Minibinder design against a restriction endonuclease type IV Mrr domain-containing protein

The target was a restriction endonuclease type IV Mrr domain-containing protein from Nocardiopsis.

Target sequence: MTELTQAPSGHPTPPVLKMIEALSTECGTRLSPHRFTLPGGVRVGIDGADRDPPRVLVQATRASGRVKSAHRNKVIADAFKLAWLRDSHFPDATLILALSPDLSPLLSQGSWLSAALEQRRIQAILVDDRGGSTPHDIPP

Starting binder: SKDLKKLLEKFGGKLFPFGLFDGEKYYLLYAILFLIMSGIIKTKEDFEKAFEEMKKELADDDDDHEEEYKATEELKKEYFQ

Folding the sequences together gives this model.
């Protein structure tokens, strides 16, 4: 049980958990949801991290079909969350933004989002959340 | 930084009642903060342009975004004073 009573709204969904599991295999590092308690008692939930303190921090967004503004805003907010955590508390952490394949248009060359992610050294990785008997898939 | 850490400390309890970044309701605010952190928003004019574009994108959404817009206006006042 990762929560004591009423779970916070930031708990990863099952599709996101599958993405974290797939990424764990790719990275060769066990990633699982973490909650970090920062100085002052502030709590931050992270979809995937390897340990406390973390060397890897992951936030994941799953979308299927048409990308809506809410998906883009979540991706950007996750990027801020990762960058803030690294800059303020975990300066050596590797930052990964895991996106389902339908979100790939957000990373088009020349976009302000791509430029910002590169400048902040956040790795954007396309991750399929399908498990089971699916053949080898390479995100586009 | 003028200072995203100080800004988050000031707004944290008001904008993130369940902990930092746990409220899906404020993703616009977080997105604006990321653009500031990344140097894409440098001036008040940059802020206003980005904010207006994002509001247009959310306008075809059924959800009420008024608290999010208010919080973003407060961020503008605090950051550019």
């Amino acid at each position: 049980m990762t929560e004591l009573t009423q779970a916070p709204s930031g708990h990863p969904t099952p599709p996101v958990l599958k993405m974290i599991e797939a990424l764990s295999t790719e990275c060769g590092t066990r990633l699982s949801p973490h909650r970090f308690t920062l100085p002052g008692g502030v709590r931050v939930g992270i979809d995937g991290a390897d340990r406390d303190p973390p060397r890897v921090l992951v936030q994941a967004t799953r979308a299927s079909g048409r990308v809506k503004s809410a998906h883009r805003n979540k991706v950007i907010a996750d990027a801020f969350k990762l960058a803030w955590l690294r800059d303020s508390h975990f300066p050596d952490a590797t930052l990964i933004l895991a996106l389902s394949p339908d979100l790939s248009p957000l990373l088009s060359q020349g976009s302000w989002l791509s430029a910002a992610l590169e400048q902040r050294r956040i790795q954007a990785i396309l991750v399929d959340d399908r498990g089971g008997s699916t053949p080898h898939d390479i995100p586009p | 930084s003028k200072d995203l850490k100080k800004l988050l400390e000031k707004f944290g309890g008001k904008l993130f009642p369940f902990g930092l970044f746990d409220g899906e309701k404020y993703y616009l605010l977080y997105a604006i903060l990321f653009l500031i952190m990344s140097g894409i928003i440098k001036t008040k004019e940059d802020f206003e342009k980005a904010f207006e574009e994002m509001k247009k994108e959310l306008a075809d959404d059924d959800d009420d975004h008024e608290e999010e817009y208010k919080a973003t206006e407060e961020l503008k006042k605090e950051y550019f004073q």

All structures and effects described here were computationally predicted, and none was confirmed by experiment.

The first step combined G19S, F21A, L33E and E57N. The binder's Gly19 had grazed the target's Arg43, Phe21 had rested against Phe80, Lys81 and Trp84, Leu33 had touched Phe80, and Glu57 had made a salt bridge with Arg72 and a backbone hydrogen bond to Ser69. This variant's predicted binding was far weaker than that of the starting design, which remained the template for further mutations. It could not be placed reliably on the target. Lost hydrophobic cover over Phe80 was a plausible cause, but no single mutation could be blamed.

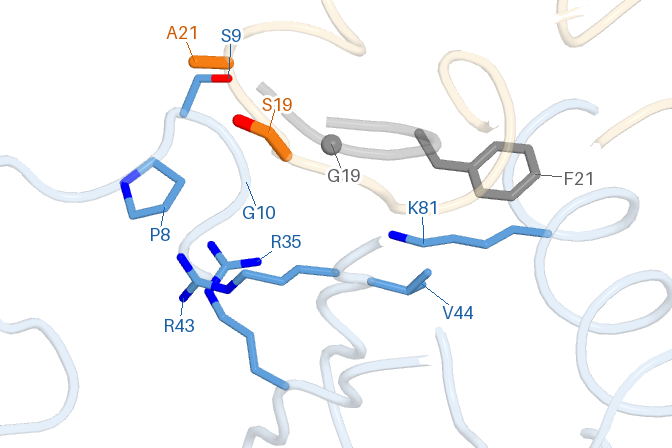
F21A and G19S near the target's Arg43, Val44 and Lys81, with the variant laid onto the earlier pose, old side chains in gray, new ones in orange and target residues in blue. Here and below, any dashes link polar atoms that lie close in one sampled model; the description keeps to bonds found in a majority of the models.

S38H changed a serine in the binder's second helix that lay against the target's Ala116 and made a backbone hydrogen bond to Gln119. Predicted affinity worsened sharply. No dependable pose emerged, perhaps because an imidazole ring needed more room than this close approach to the target allowed.

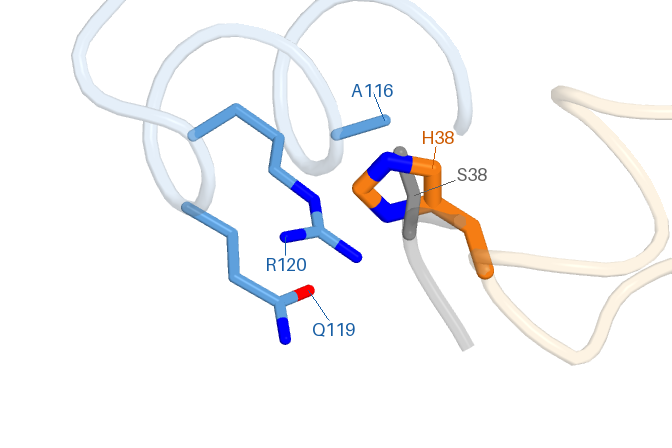
S38H beside the target's Ala116, Gln119 and Arg120.

F21K replaced the binder loop's phenylalanine, which touched the target's Phe80, Lys81 and Trp84. For this binder, the mutation was predicted to hinder binding. Lys21 found no lasting partner and the binder shifted: its Leu20 left Trp84, while its Phe16 reached Lys81 and its Met54 reached Trp112. A charged side chain was probably a poor substitute for a ring on this aromatic patch, especially beside a target lysine.

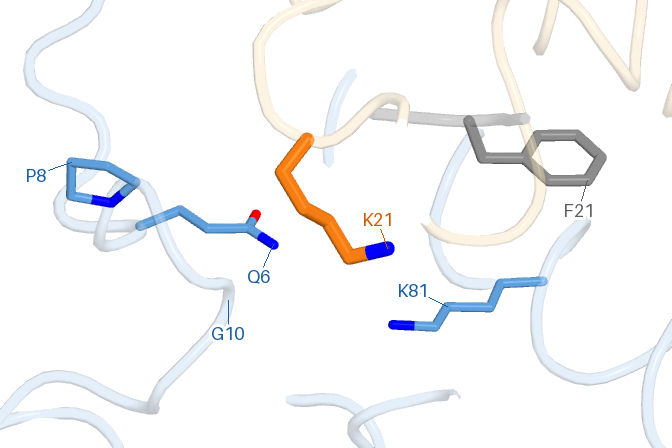
F21K near the target's Pro8 and Lys81, with the old binder laid onto the new pose.

S38K returned to the binder serine next to the target's Ala116 and Gln119. The model suggested that it severely hindered recognition of the target. As with histidine, the binder's placement was uncertain. Lysine may have been too long for the site, and it would also have brought a positive charge close to the target's Arg120.

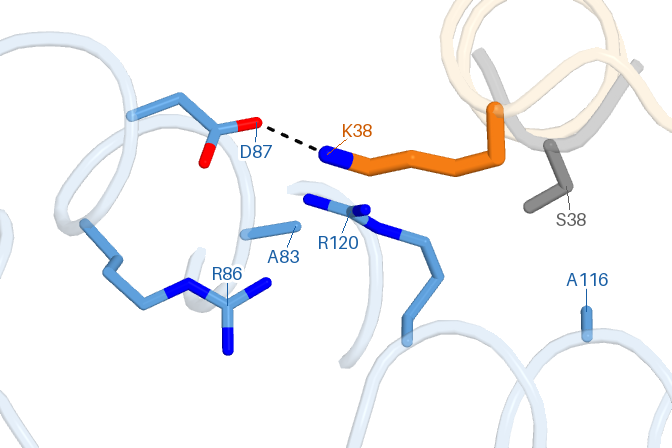
S38K with the target's Asp87, Ala116 and Arg120.

L35I altered a leucine in the second helix that leaned on the target's Trp112. The variant's computed binding was weaker than the template's. Ile35 still touched Trp112, but the binder's Met37 lost contact with Arg120. Isoleucine branches closer to the backbone than leucine, which may have changed how the helix sat against the target.

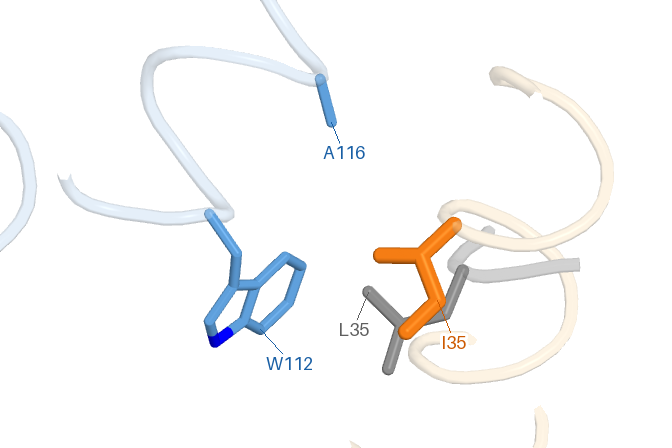
L35I next to the target's Trp112 and Ala116.

Y27D replaced a tyrosine in the second helix that lay along the target's Asn73, Lys74 and Ala77. Predicted affinity improved, and this variant became the template. Asp27 kept the contacts with Asn73 and Ala77, and Leu58 in the binder's third helix now reached Ser69. The shorter side chain may have let the binder settle closer. Its negative charge could also have suited this basic stretch of the target, although no salt bridge appeared.

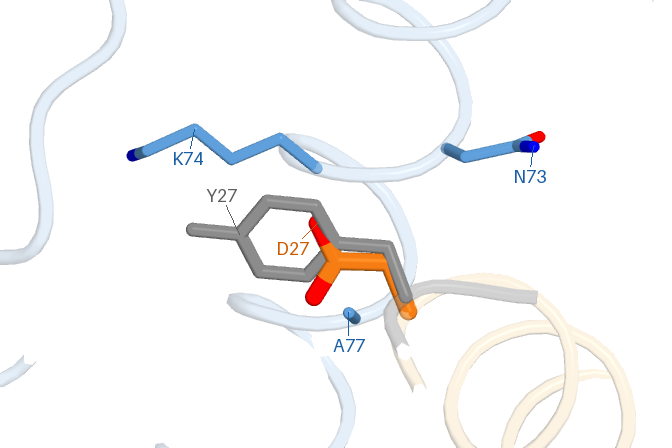
Y27D alongside the target's Asn73, Lys74 and Ala77.

D27A, F34E, I40V and E57Y were made together. In the template, Asp27 touched the target's Asn73 and Ala77, Ile40 touched Trp112, and Glu57 paired with Arg72. Phe34 filled a pocket lined by Ile76, Ala79, Phe80, Ala116, Leu117, Arg120 and Ile122. The combination was predicted to hinder binding greatly, and it yielded no trustworthy complex. Burying a carboxylate in that largely nonpolar pocket would be costly, though the effect of F34E was not isolated.

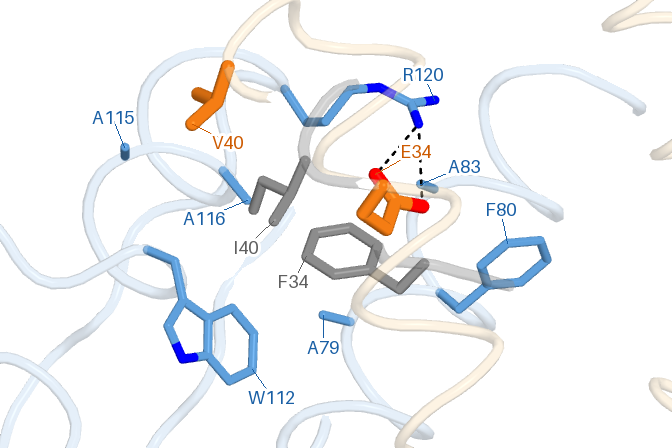
F34E and I40V among the target's Phe80, Trp112, Ala116 and Arg120.

F34Y added only a hydroxyl to the binder's ring in that pocket. The model suggested that recognition of the target suffered badly. Tyr34 donated a hydrogen bond to the backbone of the target's Ala116 but no longer touched Leu117 or Ile122. The binder's Met37 also lost Ala83, while its Leu58 gained Ala70. The hydroxyl probably kept the ring from seating fully, at a cost that the new hydrogen bond did not repay.

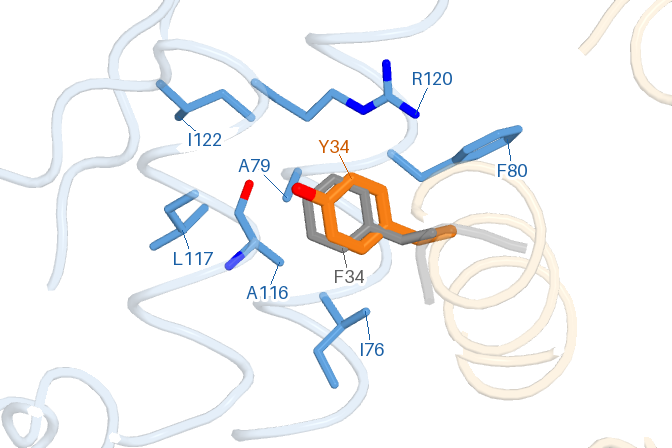
F34Y surrounded by the target's Ile76, Phe80, Ala116, Leu117 and Ile122.

Y30L exchanged a second-helix tyrosine that covered the target's Ala77 and Phe80. The variant's predicted binding was on par with that of the template, which kept its tyrosine. Leu30 made the same contacts, suggesting that nonpolar bulk mattered more here than the ring or its hydroxyl.

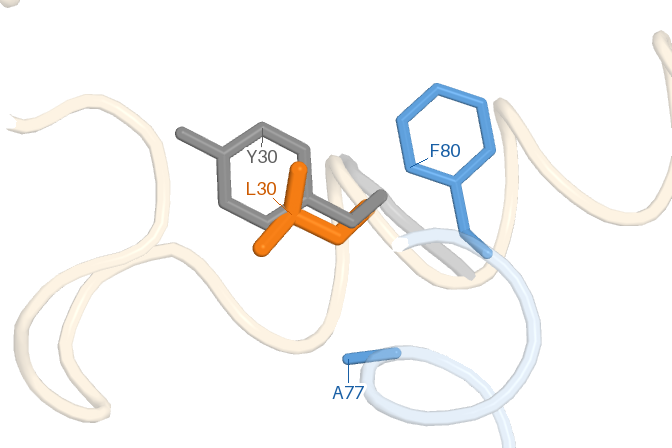
Y30L facing the target's Ala77 and Phe80.

The next step joined L8M, G23T, Y30S and S38Y. The binder's Leu8 had touched the target's Phe80, Tyr30 had touched Ala77 and Phe80, and Ser38 had touched Ala116, while Gly23 had no regular partner. Predicted affinity dropped steeply. In a shifted pose, Met8 added Trp84, Thr23 stayed free, Ser30 kept only Ala77, and Tyr38 lay against Ala83 and Arg120. The binder's Phe16 gained Trp84 and its Glu57 gained Ser69, but Phe34 lost Arg120 and Ile122, and Met37 lost Ala83. The bulky Tyr38 may have pried the helix away from the pocket, although the other mutations could have contributed.

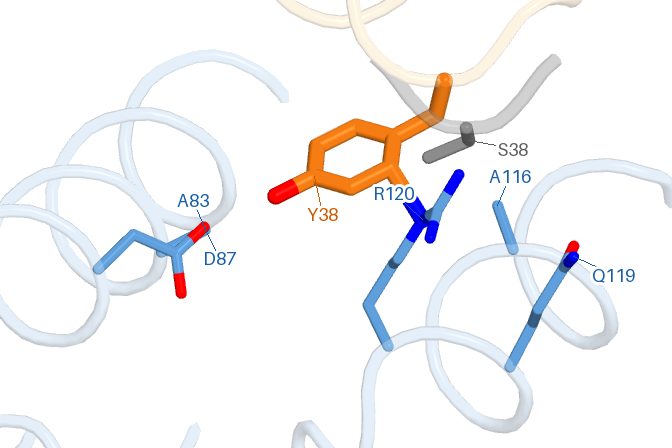
S38Y near the target's Ala83, Ala116 and Arg120.

L8R, D27E, A31G and L33E were tried as a group. The binder's Leu8 and Leu33 had both contacted the target's Phe80, Asp27 had contacted Asn73 and Ala77, and Ala31 had sat against Ile76. Together the mutations were predicted to be very harmful to binding, and the pose was left unresolved. Charges around Phe80 and a helix-loosening glycine were both plausible causes that this step could not separate.

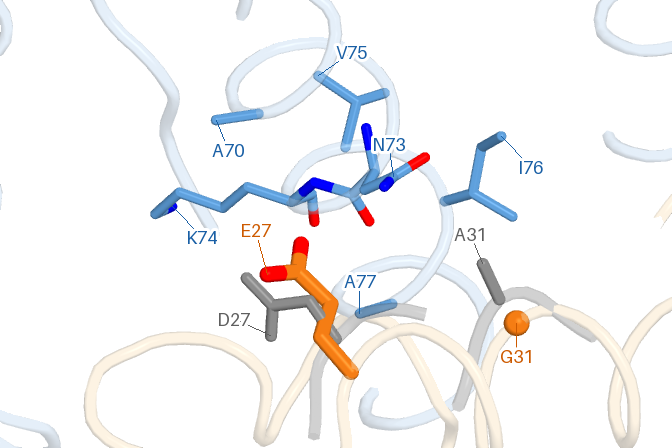
D27E and A31G near the target's Asn73, Ile76 and Ala77, with the variant laid onto the earlier pose.

L28Y enlarged a second-helix residue that only brushed the target's Asn73. The model suggested a large loss in recognition of the target. Tyr28 lay against Asn73 and hydrogen-bonded to it, but the binder's Asp27 lost Asn73 and its Leu58 lost Ser69. The ring seemed to form its own contacts at the expense of the surrounding fit.

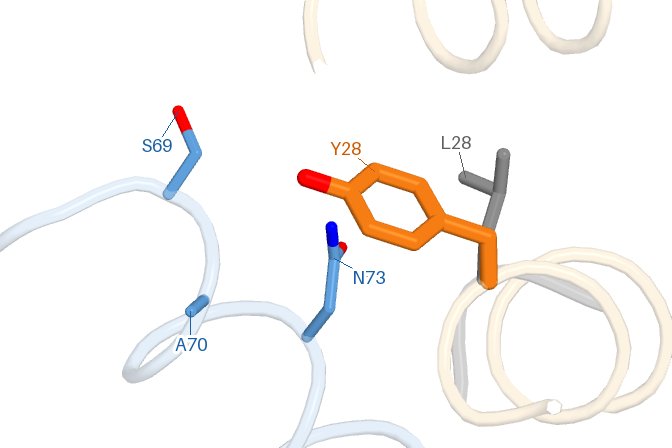
L28Y with the target's Ser69, Ala70 and Asn73.

F34W put a larger ring in place of the binder phenylalanine held between the target's Ile76, Phe80, Leu117 and their neighbors. This variant's computed binding was far weaker than the template's, with no convincing placement. Taken with the tyrosine result, this suggested a pocket with little room for anything beyond a phenyl ring.

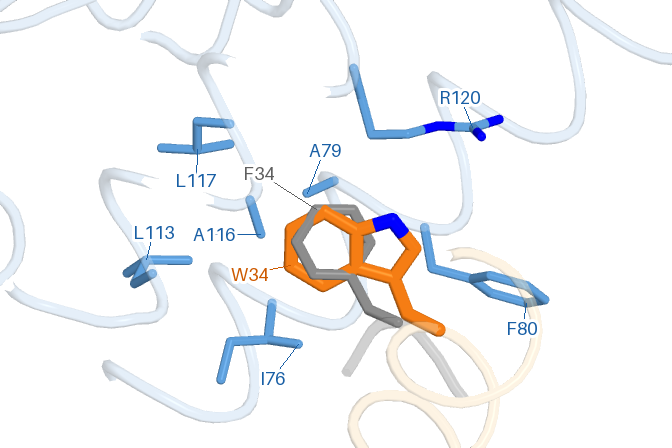
F34W among the target's Ile76, Phe80, Leu117 and Arg120.

A31L lengthened the binder alanine that sat against the target's Ile76. Predicted affinity fell heavily. The variant had no well-defined pose, so its contacts could not be read. The two helices probably met too closely here to admit a leucine.

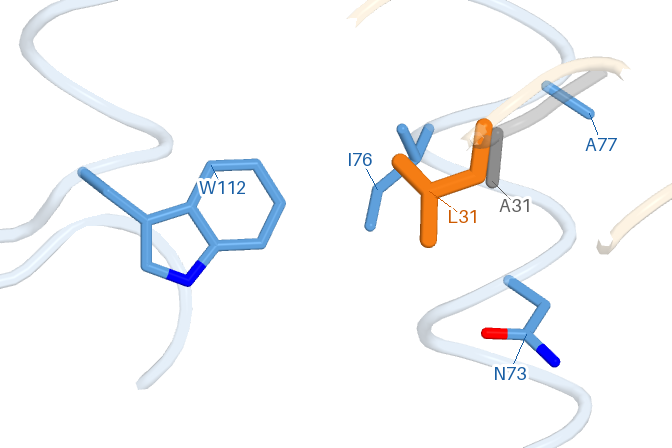
A31L near the target's Asn73, Ile76 and Trp112, with the variant laid onto the earlier pose.

G12L gave a side chain to a glycine in the binder's first helix that had no consistent contact with the target. It was predicted to help binding and was carried forward with Y27D in the new template. Leu12 reached the target's Phe80, joining the binder's hydrophobic residues around that ring. It probably buried more nonpolar surface, and replacing glycine may also have steadied the helix.

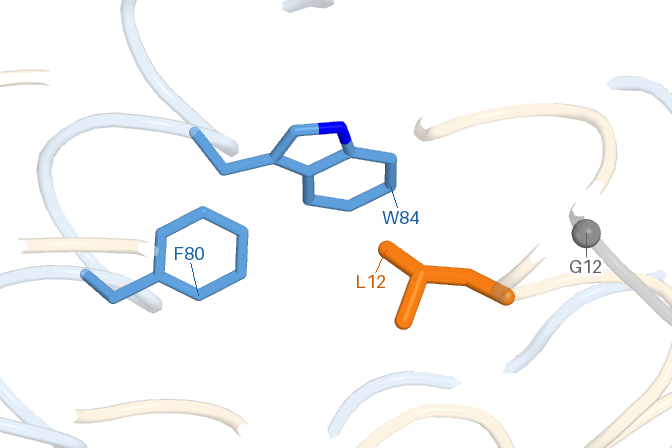
G12L by the target's Phe80 and Trp84.

F21K, D27N, F34Y and L58V were combined next. The binder's Phe21 had touched the target's Val44, Phe80, Lys81 and Trp84, Asp27 had touched Asn73, Lys74 and Ala77, Phe34 had occupied its pocket, and Leu58 had met Ser69. The model suggested that the set strongly hindered recognition, and it gave no reliable arrangement of the complex. F21K and F34Y had each been unfavorable alone, so little could be learned about the other two mutations.

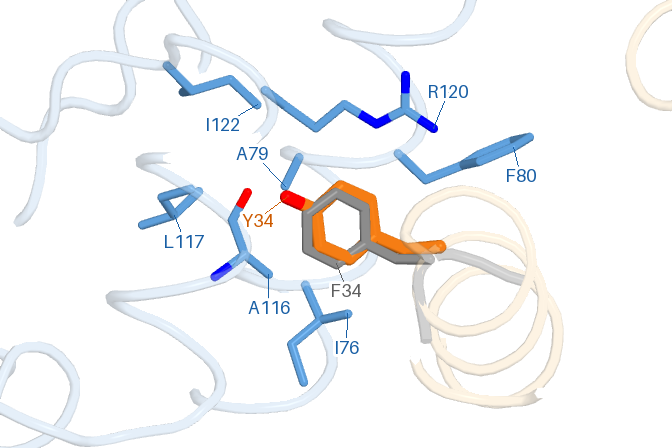
F34Y with the target's Ile76, Phe80, Ala116 and Arg120.

D27Y restored the original tyrosine where the binder's Asp27 touched the target's Asn73, Lys74 and Ala77. The variant's predicted binding was weaker than the template's. Tyr27 touched the same residues, but the binder's Leu58 lost Ser69. This mirrored Y27D, now with Leu12 present, and supported the idea that the larger residue held the third helix away from the target.

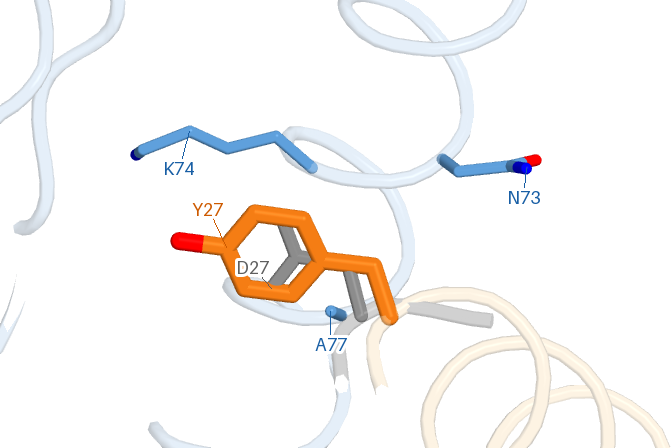
D27Y against the target's Asn73, Lys74 and Ala77.

L7F, A50I, M54F and E74K were introduced together. The binder's Met54, in the third helix, had just skimmed the target's Asn73, while its Leu7, Ala50 and Glu74 had no persistent target contacts. Predicted affinity improved, and all four mutations were kept. Phe54 lay against the target's Arg72, and the other new residues made no lasting contact. An aromatic ring can pair well with arginine, but the gain could also have come from changes within the binder, and no variant separated these effects.

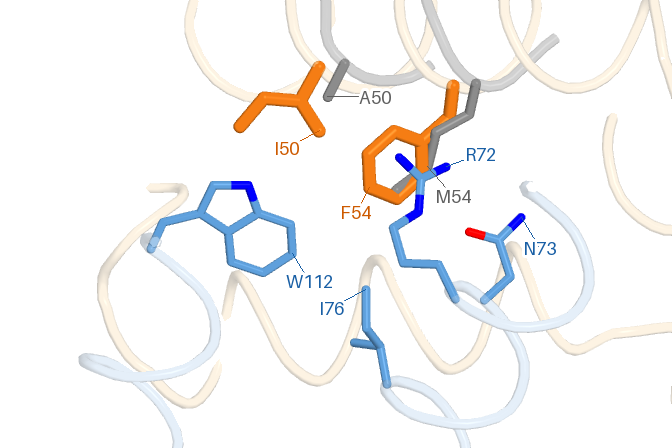
M54F and A50I near the target's Arg72, Asn73 and Trp112.

That variant was the best design overall. It carried L7F, G12L, Y27D, A50I, M54F and E74K, had a confidently modelled interface, and was predicted to bind far better than the starting design.

Final binder: SKDLKKFLEKFLGKLFPFGLFDGEKYDLLYAILFLIMSGIIKTKEDFEKIFEEFKKELADDDDDHEEEYKATEKLKKEYFQ

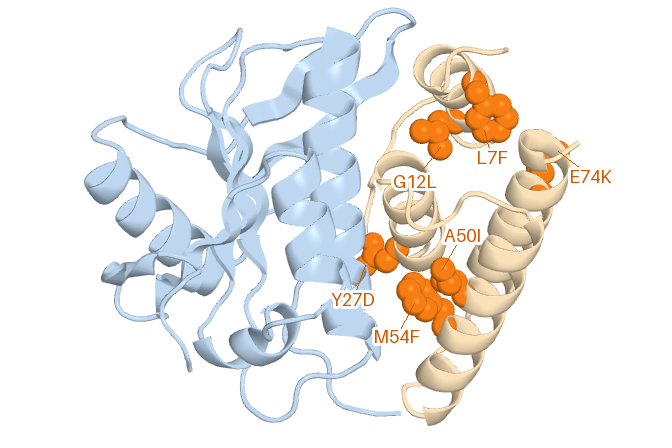
The final complex, with the target in pale blue, the binder in pale orange and side chains that differ from the start as orange spheres.

The predictions favored a binder that covered the target's Phe80 and Trp84 with hydrophobic side chains. Binder residues Leu8, Leu12, Leu20, Phe21, Tyr30, Leu33 and Met37 supplied that cover, and leucine served about as well as tyrosine at position 30. Binder position 34 needed phenylalanine, rather than tyrosine or tryptophan, in the pocket between the target's Ile76, Phe80 and Ala116. The binder's Leu35 and Ile40 met Trp112, with leucine preferred to isoleucine at 35, and its Leu20 made a backbone hydrogen bond with the target's Arg43.

The predictions also favored small residues where the binder approached closely: alanine at 31, serine at 38, and aspartate over tyrosine at 27. At the polar edge, the best design set Phe54 and Glu57 against the target's Arg72 and Leu58 against Ser69, though none of these was tested alone. The changes to avoid were extra bulk at binder positions 28, 31, 34 and 38, lysine at 21 and probably other charges facing the aromatic patch, and new hydrogen bonds that came at the cost of existing packing.